The target is a PadR family transcriptional regulator from Actinomycetota: MRGVLGLCVLRTVADGDTYGYAIAQGLERAGLGTVKGGTLYPLLSRFESAGLLEAQWEPGDGGPGRKHYRLTEDGHRELREGSARWARFADLTRTRLTGHPPATGPATTPRKQP

The starting binder is a nanobody: QWQLVESGGGLVQAGGSLRLSCTASGFIFIFDQFGWYRQTAGNEREWVALILRDGTPSYADSVKGRFTISRDNAKNTVYLQMNSLKPEDTAVYYCTALYIDKARGEEYEYWGQGTPVTVSS

The two are predicted to dock like this:
């Protein structure tokens, strides 16, 4: 899962909301509405398996534990690169839907590679 | 005293089937989620499947189509039906249960002790 919700989850973890309930609250505060556990927890599990998130938890021995996430190096890379791709797509789509020119003009950041 | 107890593991030949069970005893609340993880020697635990309170399942890509998770809320039990087993499925399988306490803003994850599964070629 690599949609915009996935990028928002990665960003929320990077900002310090590191376990499932906290992540869901962070997404809601960001205006993404209520994100159900049926969407969030499989996404977190897939990110963990893909090496984008790393978790630390205690095995069950009769006591509760929390699973805390942090981004791996690959996770930070996907957040950065994926966000740039989405921002470019969002600018293009906004122009087509609203008829307004992109928010960025000739003074925008040049392409990284000449 | 509450606990999660897995059962149903064992030795099976490739192509075979096993059904794992995990019973949550001593709990007075309904879990928001049950799940299964597995761990091979020397490796990190890998997510396998989860199932929500309403029965909606999700699976890791490596097991999708071969494994089925289900739950029986009356028995406080989660199951993992494992079909078309491969040697790569050899691992210790751990049951998990998640309780979300929205009133306190807390979440608790419970783990079983694990049940070993060996798939021979």
């Amino acid at each position: 899962m690599r949609g915009v919700l996935g990028l928002c989850v990665l960003r929320t973890v990077a900002d310090g909301d590191t376990y499932g309930y906290a992540i869901a609250q962070g997404l809601e505060r960001a205006g993404l509405g209520t994100v159900k556990g049926g969407t969030l927890y499989p996404l977190l599990s897939r990110f963990e398996s893909a090496g984008l998130l790393e978790a630390q938890w205690e095995p069950g021995d009769g006591g509760p534990g929390r699973k805390h996430y942090r981004l791996t190096e690959d996770g930070h890379r996907e957040l950065r690169e994926g966000s740039a791709r989405w921002a470019r797509f969002a600018d293009l789509t906004r122009t087509r839907l609203t008829g307004h020119p992109p928010a960025t003009g000739p003074a925008t950041t040049p392409r990284k590679q000449p | 005293q509450w606990q999660l107890v897995e059962s149903g593991g064992g030795l099976v030949q490739a192509g075979g089937s096993l059904r794992l069970s995990c019973t949550a005893s001593g709990f007075i609340f309904i879990f928001d989620q049950f799940g299964w993880y597995r761990q091979t020697a020397g490796n990190e635990r890998e997510w396998v499947a989860l199932i929500l309170r309403d029965g909606t399942p999700s699976y890791a890509d490596s097991v999708k189509g071969r494994f089925t998770i289900s739950r029986d809320n009356a028995k406080n039990t989660v199951y993992l039906q494992m079909n078309s087993l491969k040697p790569e499925d050899t691992a210790v399988y751990y049951c998990t249960a998640l309780y979300i306490d929205k009133a306190r803003g807390e979440e608790y994850e419970y783990w079983g002790q694990g049940t070993p599964v060996t798939v021979s070629s």

The site includes a helical stretch of the target from Gly37 to Ser49, a patch around Tyr19 and Tyr21, and a strand and loop region carrying Trp57 and Pro64 to Lys67. Numbering is sequential along each chain and follows no antibody scheme. Every structure and binding outcome here is computed, with no affinity measurement behind it.

All changes are made in the binder. Each variant is built on and compared with the working design, the best so far, which at first is the starting nanobody.

What would you expect Lys102Arg to do to binding strength, if anything?

Result: Probably nothing, as predicted binding is about the same. Lys102, in the binder's CDR3 loop, rests against target Tyr21, whereas arginine keeps the positive charge but only grazes that ring. The lysine stays.

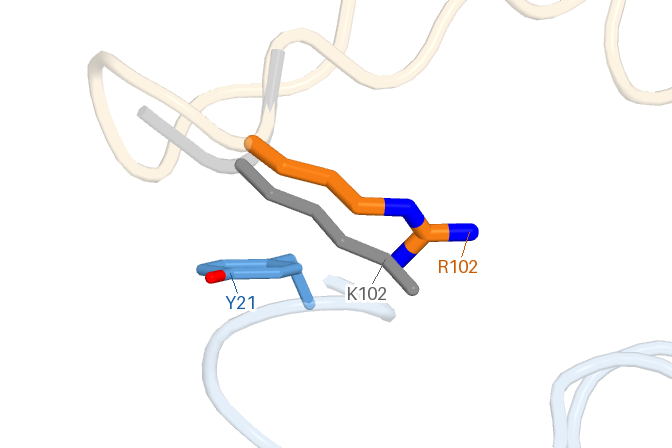
Lys102Arg beside target Tyr21, with the old side chain in gray, the new one in orange and the target in blue. Each close-up shows one of several predicted models, with close polar atoms joined by dashes; the text follows the consensus of the predictions, so the two can differ.

Would the variant with Glu106Tyr and Glu109His be predicted to bind better or worse than the working design?

Result: Worse. In CDR3, Glu106 lightly touches target Arg66, and Glu109 makes a backbone-to-backbone hydrogen bond with target Gly65. Removing two negative charges near a basic stretch of the target may be unfavorable, but the variant cannot be placed reliably, so its contacts are unknown. Neither change is kept.

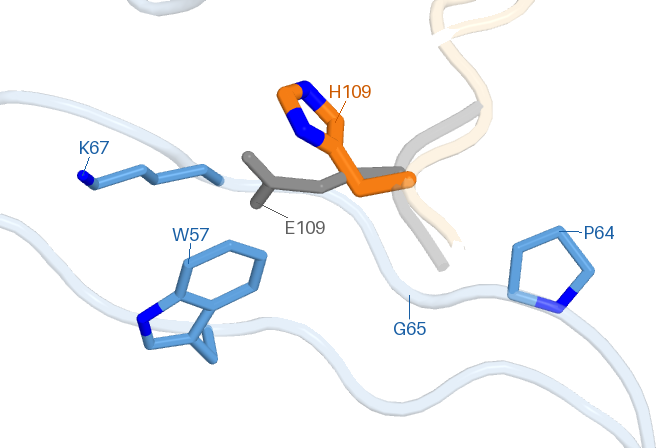
Glu109His with target Trp57, Pro64, Gly65 and Lys67.

Does combining Leu50Val with Tyr59Gln sacrifice binding strength?

Result: Yes, predicted strength is sacrificed. In CDR2, Leu50 lies against target Tyr41 and Pro42, while Tyr59 brushes target Arg46. The shorter valine might fall short of the helix, though there is no dependable model of the variant to show this, and either change could be responsible. Both are dropped.

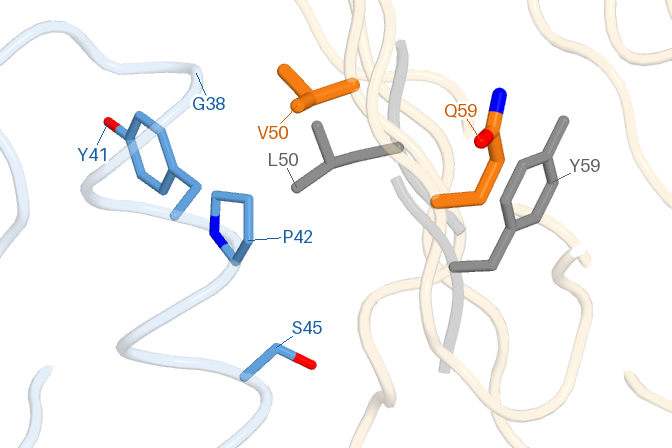
Leu50Val and Tyr59Gln with target Gly38, Tyr41, Pro42 and Ser45.

Any binding penalty from Ser58Phe together with Glu107Asn?

Result: Yes, a predicted penalty. Ser58 of CDR2 touches target Pro42. Glu107 of CDR3 fits against target Tyr19, Gly20 and Tyr41, and hydrogen bonds to Tyr41 and the backbone of Tyr21. How the variant sits is uncertain. Asparagine may be too short to preserve those bonds, or phenylalanine too bulky beside the proline, and the pair is set aside.

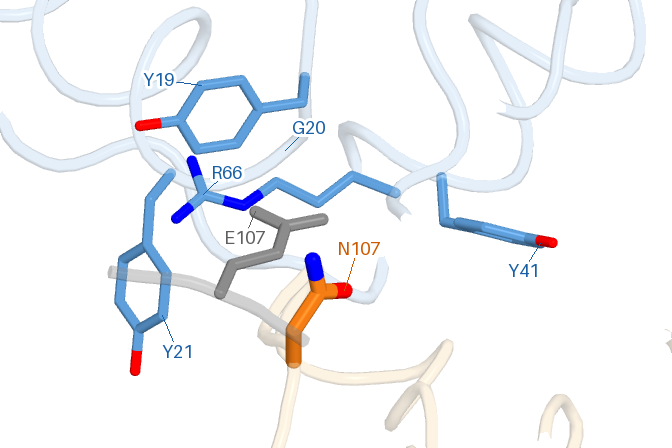
Glu107Asn with target Tyr19, Gly20, Tyr21, Tyr41 and Arg66.

What effect, if any, would you expect from Glu109Tyr?

Result: It is predicted to strengthen binding greatly. The backbone hydrogen bond to target Gly65 remains, and the new ring also lies against target Trp57 and Lys67. Binder Tyr37, in the framework, gains contact with target Trp57, while binder Gln33 loses its packing against target Tyr41. An aromatic ring can cover both an indole and the hydrocarbon part of a lysine, which probably explains the gain. This variant becomes the working design.

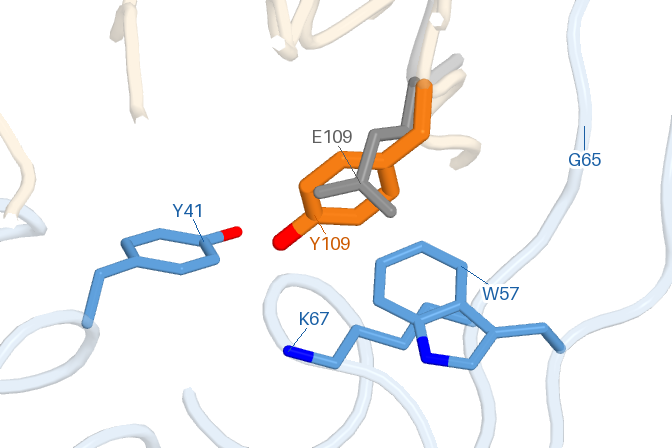
Glu109Tyr with target Tyr41, Trp57, Gly65 and Lys67.

Would the Ser58Asp variant bind better or worse than the working design?

Result: Worse, by prediction. Like serine, aspartate touches target Pro42, and it adds a salt bridge to target Arg46. Binder Trp47 also gains contact with target Ser49. These additions do not explain the decline, although the cost of stripping water from a carboxylate may outweigh the salt bridge. Ser58 stays.

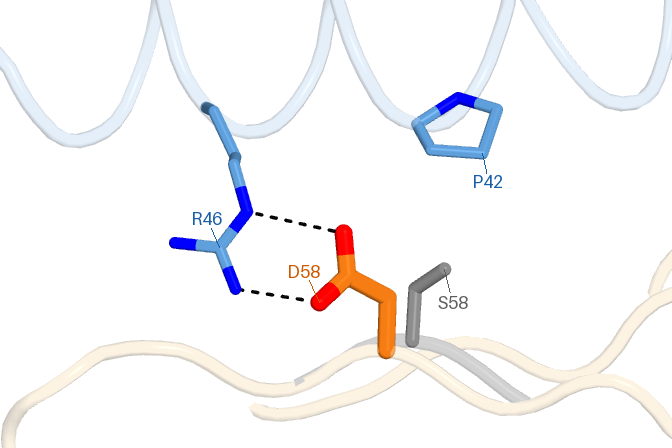
Ser58Asp with target Pro42 and Arg46.

Does pairing Gly105Leu with Tyr109Gln sacrifice binding strength?

Result: Yes, a great deal of predicted strength is lost. The backbone of Gly105, in CDR3, hydrogen bonds to target Tyr19, and binder Tyr109 covers target Trp57 and Lys67. No trustworthy arrangement emerges for the variant. Glutamine lacks the ring, and leucine may forbid a backbone shape that glycine allows, so both could contribute. Neither is carried forward.

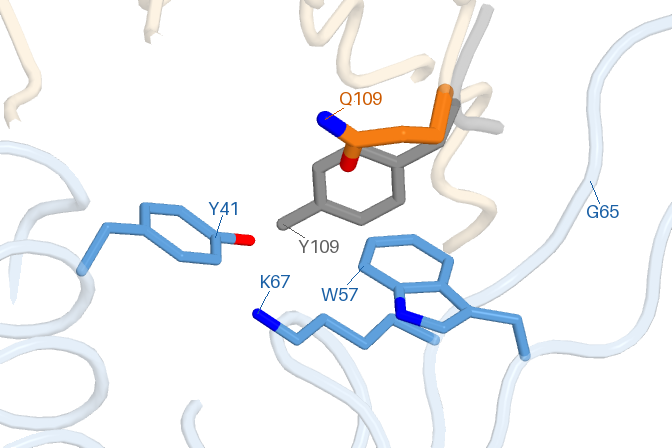
Tyr109Gln with target Tyr41, Trp57, Gly65 and Lys67.

Any binding penalty from Tyr108Ser with Tyr109Phe?

Result: Yes, a computed penalty. Binder Tyr108 spans target Pro64 and Arg66, but serine reaches only the proline. Phenylalanine at 109 keeps the contacts with target Gly65 and Lys67 and loses Trp57. A salt bridge from binder Glu106 to target Arg66 also disappears, as does the packing of binder Glu107 against target Gly20. The loop seems to fit less closely overall, and both tyrosines are retained.

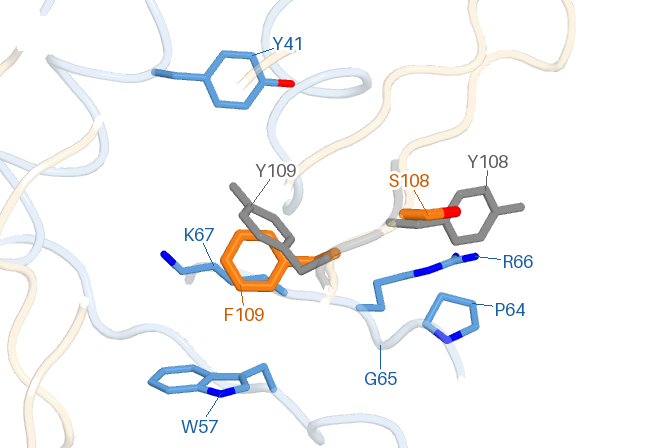
Tyr108Ser and Tyr109Phe with target Trp57, Pro64, Gly65, Arg66 and Lys67.

What would you expect Lys102Met plus Gly105Leu to do to binding strength?

Result: They are predicted to weaken it sharply. In the working design, Lys102 leans on target Tyr21 and Gly105 bonds to target Tyr19, but the variant's contacts cannot be read with confidence. Both variants containing Gly105Leu fare very poorly, which casts suspicion on that change without isolating it. The pair is discarded.

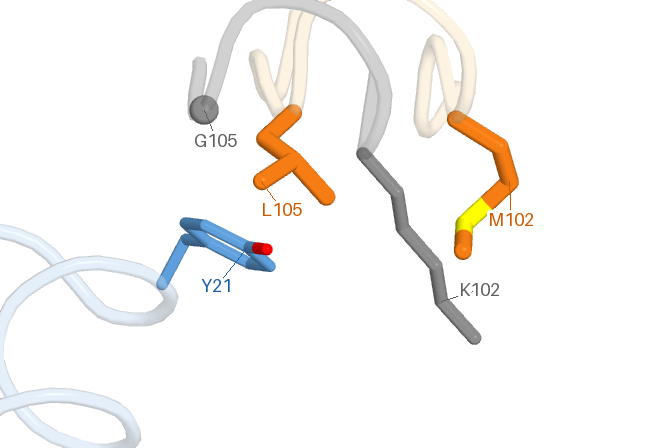
Lys102Met and Gly105Leu near target Tyr21, with the variant laid onto the earlier design's pose.

Would the variant with Leu52Met and Thr56Val bind better or worse than the working design?

Result: Better, by prediction. In CDR2, Leu52 touches only target Gly38, whereas methionine extends across Gly37, Gly38 and Tyr41. Glycines leave the helix backbone exposed, and a flexible nonpolar chain may settle well on that surface. Binder position 56 makes no lasting target contact before or after. The contacts point to methionine, but the credit cannot be divided, and both changes enter the working design.

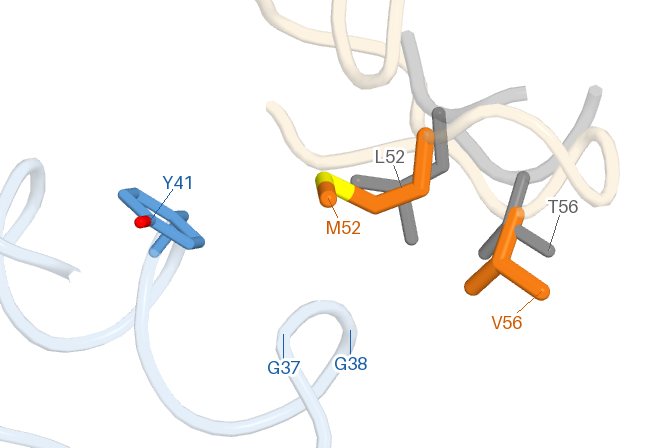
Leu52Met and Thr56Val with target Gly37, Gly38 and Tyr41.

Does Gln33Glu with Lys102Arg sacrifice binding strength?

Result: No, predicted strength is roughly preserved. Position 33, in CDR1, skims target Tyr41 as either residue, and arginine at 102 rests on target Tyr21 as lysine did. Binder Trp47 and Met52 gain contacts with target Ser49 and Pro42 respectively, while binder Glu44 comes near the like charge of target Glu54. These effects may be small or may cancel, and neither change is adopted.

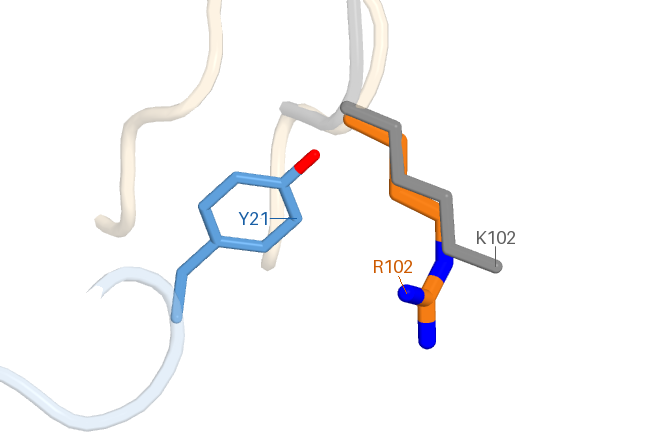
Lys102Arg with target Tyr21.

Any binding penalty from Leu50Trp with Glu107Phe?

Result: Yes, a heavy predicted penalty. Binder Leu50 sits against target Pro42, and binder Glu107 now hydrogen bonds to target Tyr41 and the backbones of both Gly20 and Tyr21. The variant has no reliable modelled placement. A phenylalanine side chain cannot supply such bonds, and tryptophan may crowd the helix, so either could do the damage. Both are rejected.

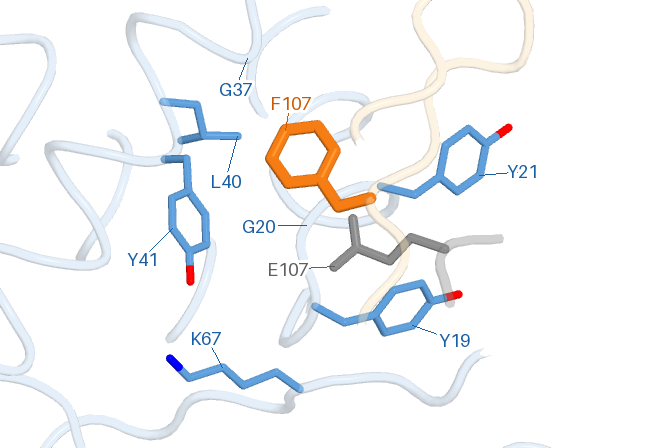
Glu107Phe with target residues including Tyr19, Gly20, Tyr21 and Tyr41.

What, if anything, would you expect Ile28Thr to do to binding?

Result: Probably nothing, with the prediction about level. This CDR1 position has no persistent contact with the target as either isoleucine or the more polar threonine, which likely explains the indifference. Ile28 stays.

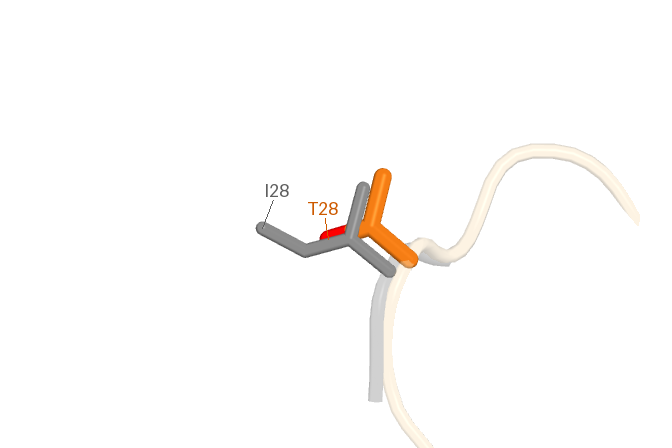
Ile28Thr, with no target residue close enough to be drawn.

Would the variant with Phe34Met and Ser58Asp bind better or worse than the working design?

Result: It is expected to bind worse. Position 34, in CDR1, does not steadily engage the target with either side chain. Binder Asp58 again keeps the contact with target Pro42 and forms a salt bridge to target Arg46. The outcome matches that of Ser58Asp alone, a reminder that an added salt bridge need not improve a design. Neither change is kept.

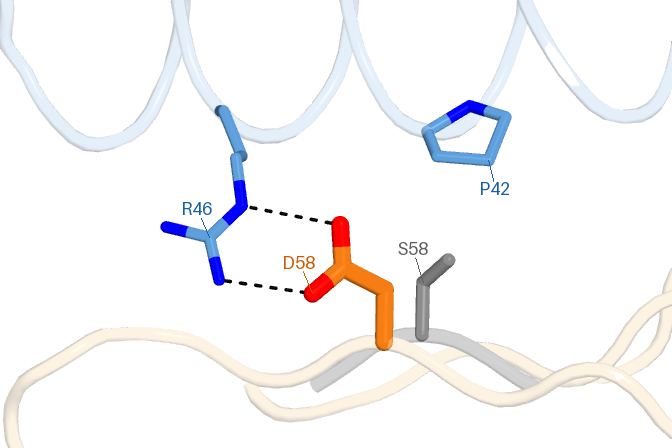
Ser58Asp beside target Pro42 and Arg46.

Does Glu107Arg sacrifice binding strength?

Result: Yes, predicted strength falls steeply. The glutamate nestles against target Tyr19 and Gly20 and bonds to Tyr41 and the backbones of Gly20 and Tyr21, while the arginine variant cannot be positioned with confidence. Target Gly20 and Tyr21 begin a helix, where free backbone NH groups generally welcome a negative hydrogen bond acceptor. Arginine, a longer and positively charged donor, is probably a poor match. This single change shows that the position matters in its own right, and Glu107 stays.

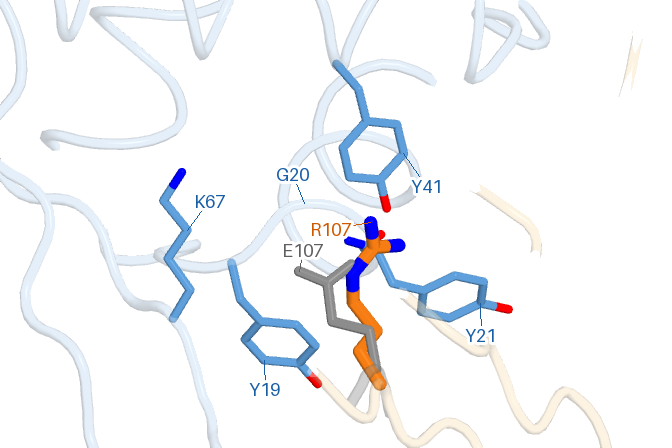
Glu107Arg with target Tyr19, Gly20, Tyr21, Tyr41 and Lys67, the variant laid onto the earlier design's pose.

Any binding penalty from Leu98Tyr with Tyr110Phe?

Result: Yes, a large computed penalty. In CDR3, tyrosine at 98 keeps leucine's contact with target Tyr41 and adds a hydrogen bond to it, and phenylalanine at 110 still lies on target Pro64. Binder Trp2 gains contact with that proline, while binder Tyr108 loses target Arg66. These contacts do not readily explain so large a drop. Crowding at 98 and loss of the hydroxyl at 110 are both possible causes, and the pair is dropped.

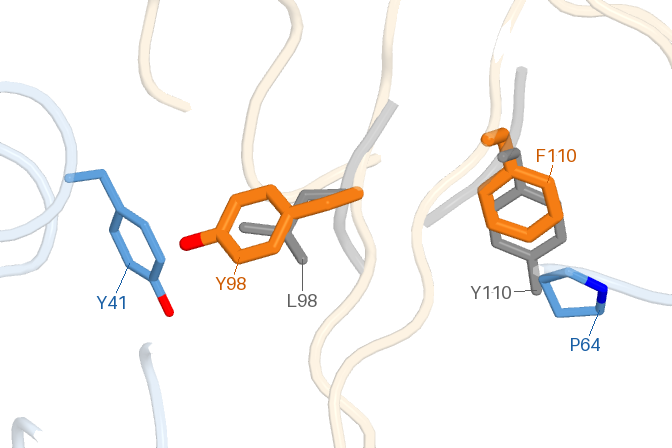
Leu98Tyr and Tyr110Phe with target Tyr41 and Pro64.

What would you expect Ile100Val to do to binding strength, if anything?

Result: Probably nothing, since predicted binding is much the same. Ile100, in CDR3, touches target Tyr21 and Tyr41, while valine, one carbon smaller, reaches only Tyr21. The lost contact appears dispensable, perhaps because other binder residues also cover target Tyr41. Ile100 stays.

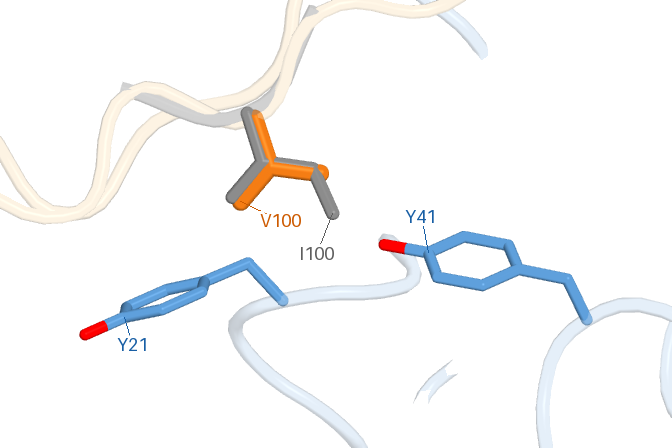
Ile100Val with target Tyr21 and Tyr41.

The best design overall carries Leu52Met, Thr56Val and Glu109Tyr. It is predicted to bind far better than the starting nanobody, and its interface is modelled with confidence.

Its sequence is: QWQLVESGGGLVQAGGSLRLSCTASGFIFIFDQFGWYRQTAGNEREWVALIMRDGVPSYADSVKGRFTISRDNAKNTVYLQMNSLKPEDTAVYYCTALYIDKARGEEYYYWGQGTPVTVSS

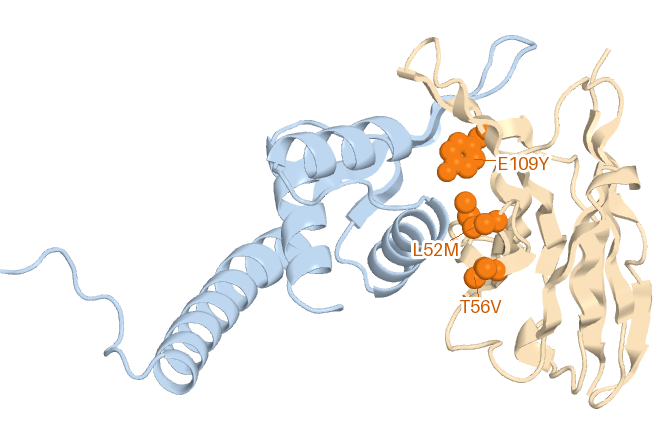
The whole final complex, with the target in pale blue, the binder in pale orange and the side chains that differ from the start as orange spheres.

Against this target, the predictions favor a CDR3 with one polar anchor and one aromatic anchor. Glutamate at binder position 107 hydrogen bonds to target Tyr41 and the start of the helix at Gly20 and Tyr21. Tyrosine at 109 covers target Trp57 and Lys67 while its backbone pairs with Gly65. Single changes support both choices.

With less certainty, because the changes came in pairs, the predictions favor methionine at binder position 52 over the target's two adjacent helical glycines, along with valine at 56. They also favor keeping glycine at 105, tyrosines at 108 and 110 around target Pro64, and medium-sized leucines at 50 and 98 against target Pro42 and Tyr41. Binder positions 28, 33, 100 and 102 tolerate modest changes without predicted gain.

The predictions argue against reversing the charge at 107, giving up the ring at 109, or placing aspartate at 58 despite its salt bridge. More tentatively, they argue against adding bulk at 50, 98 or 105.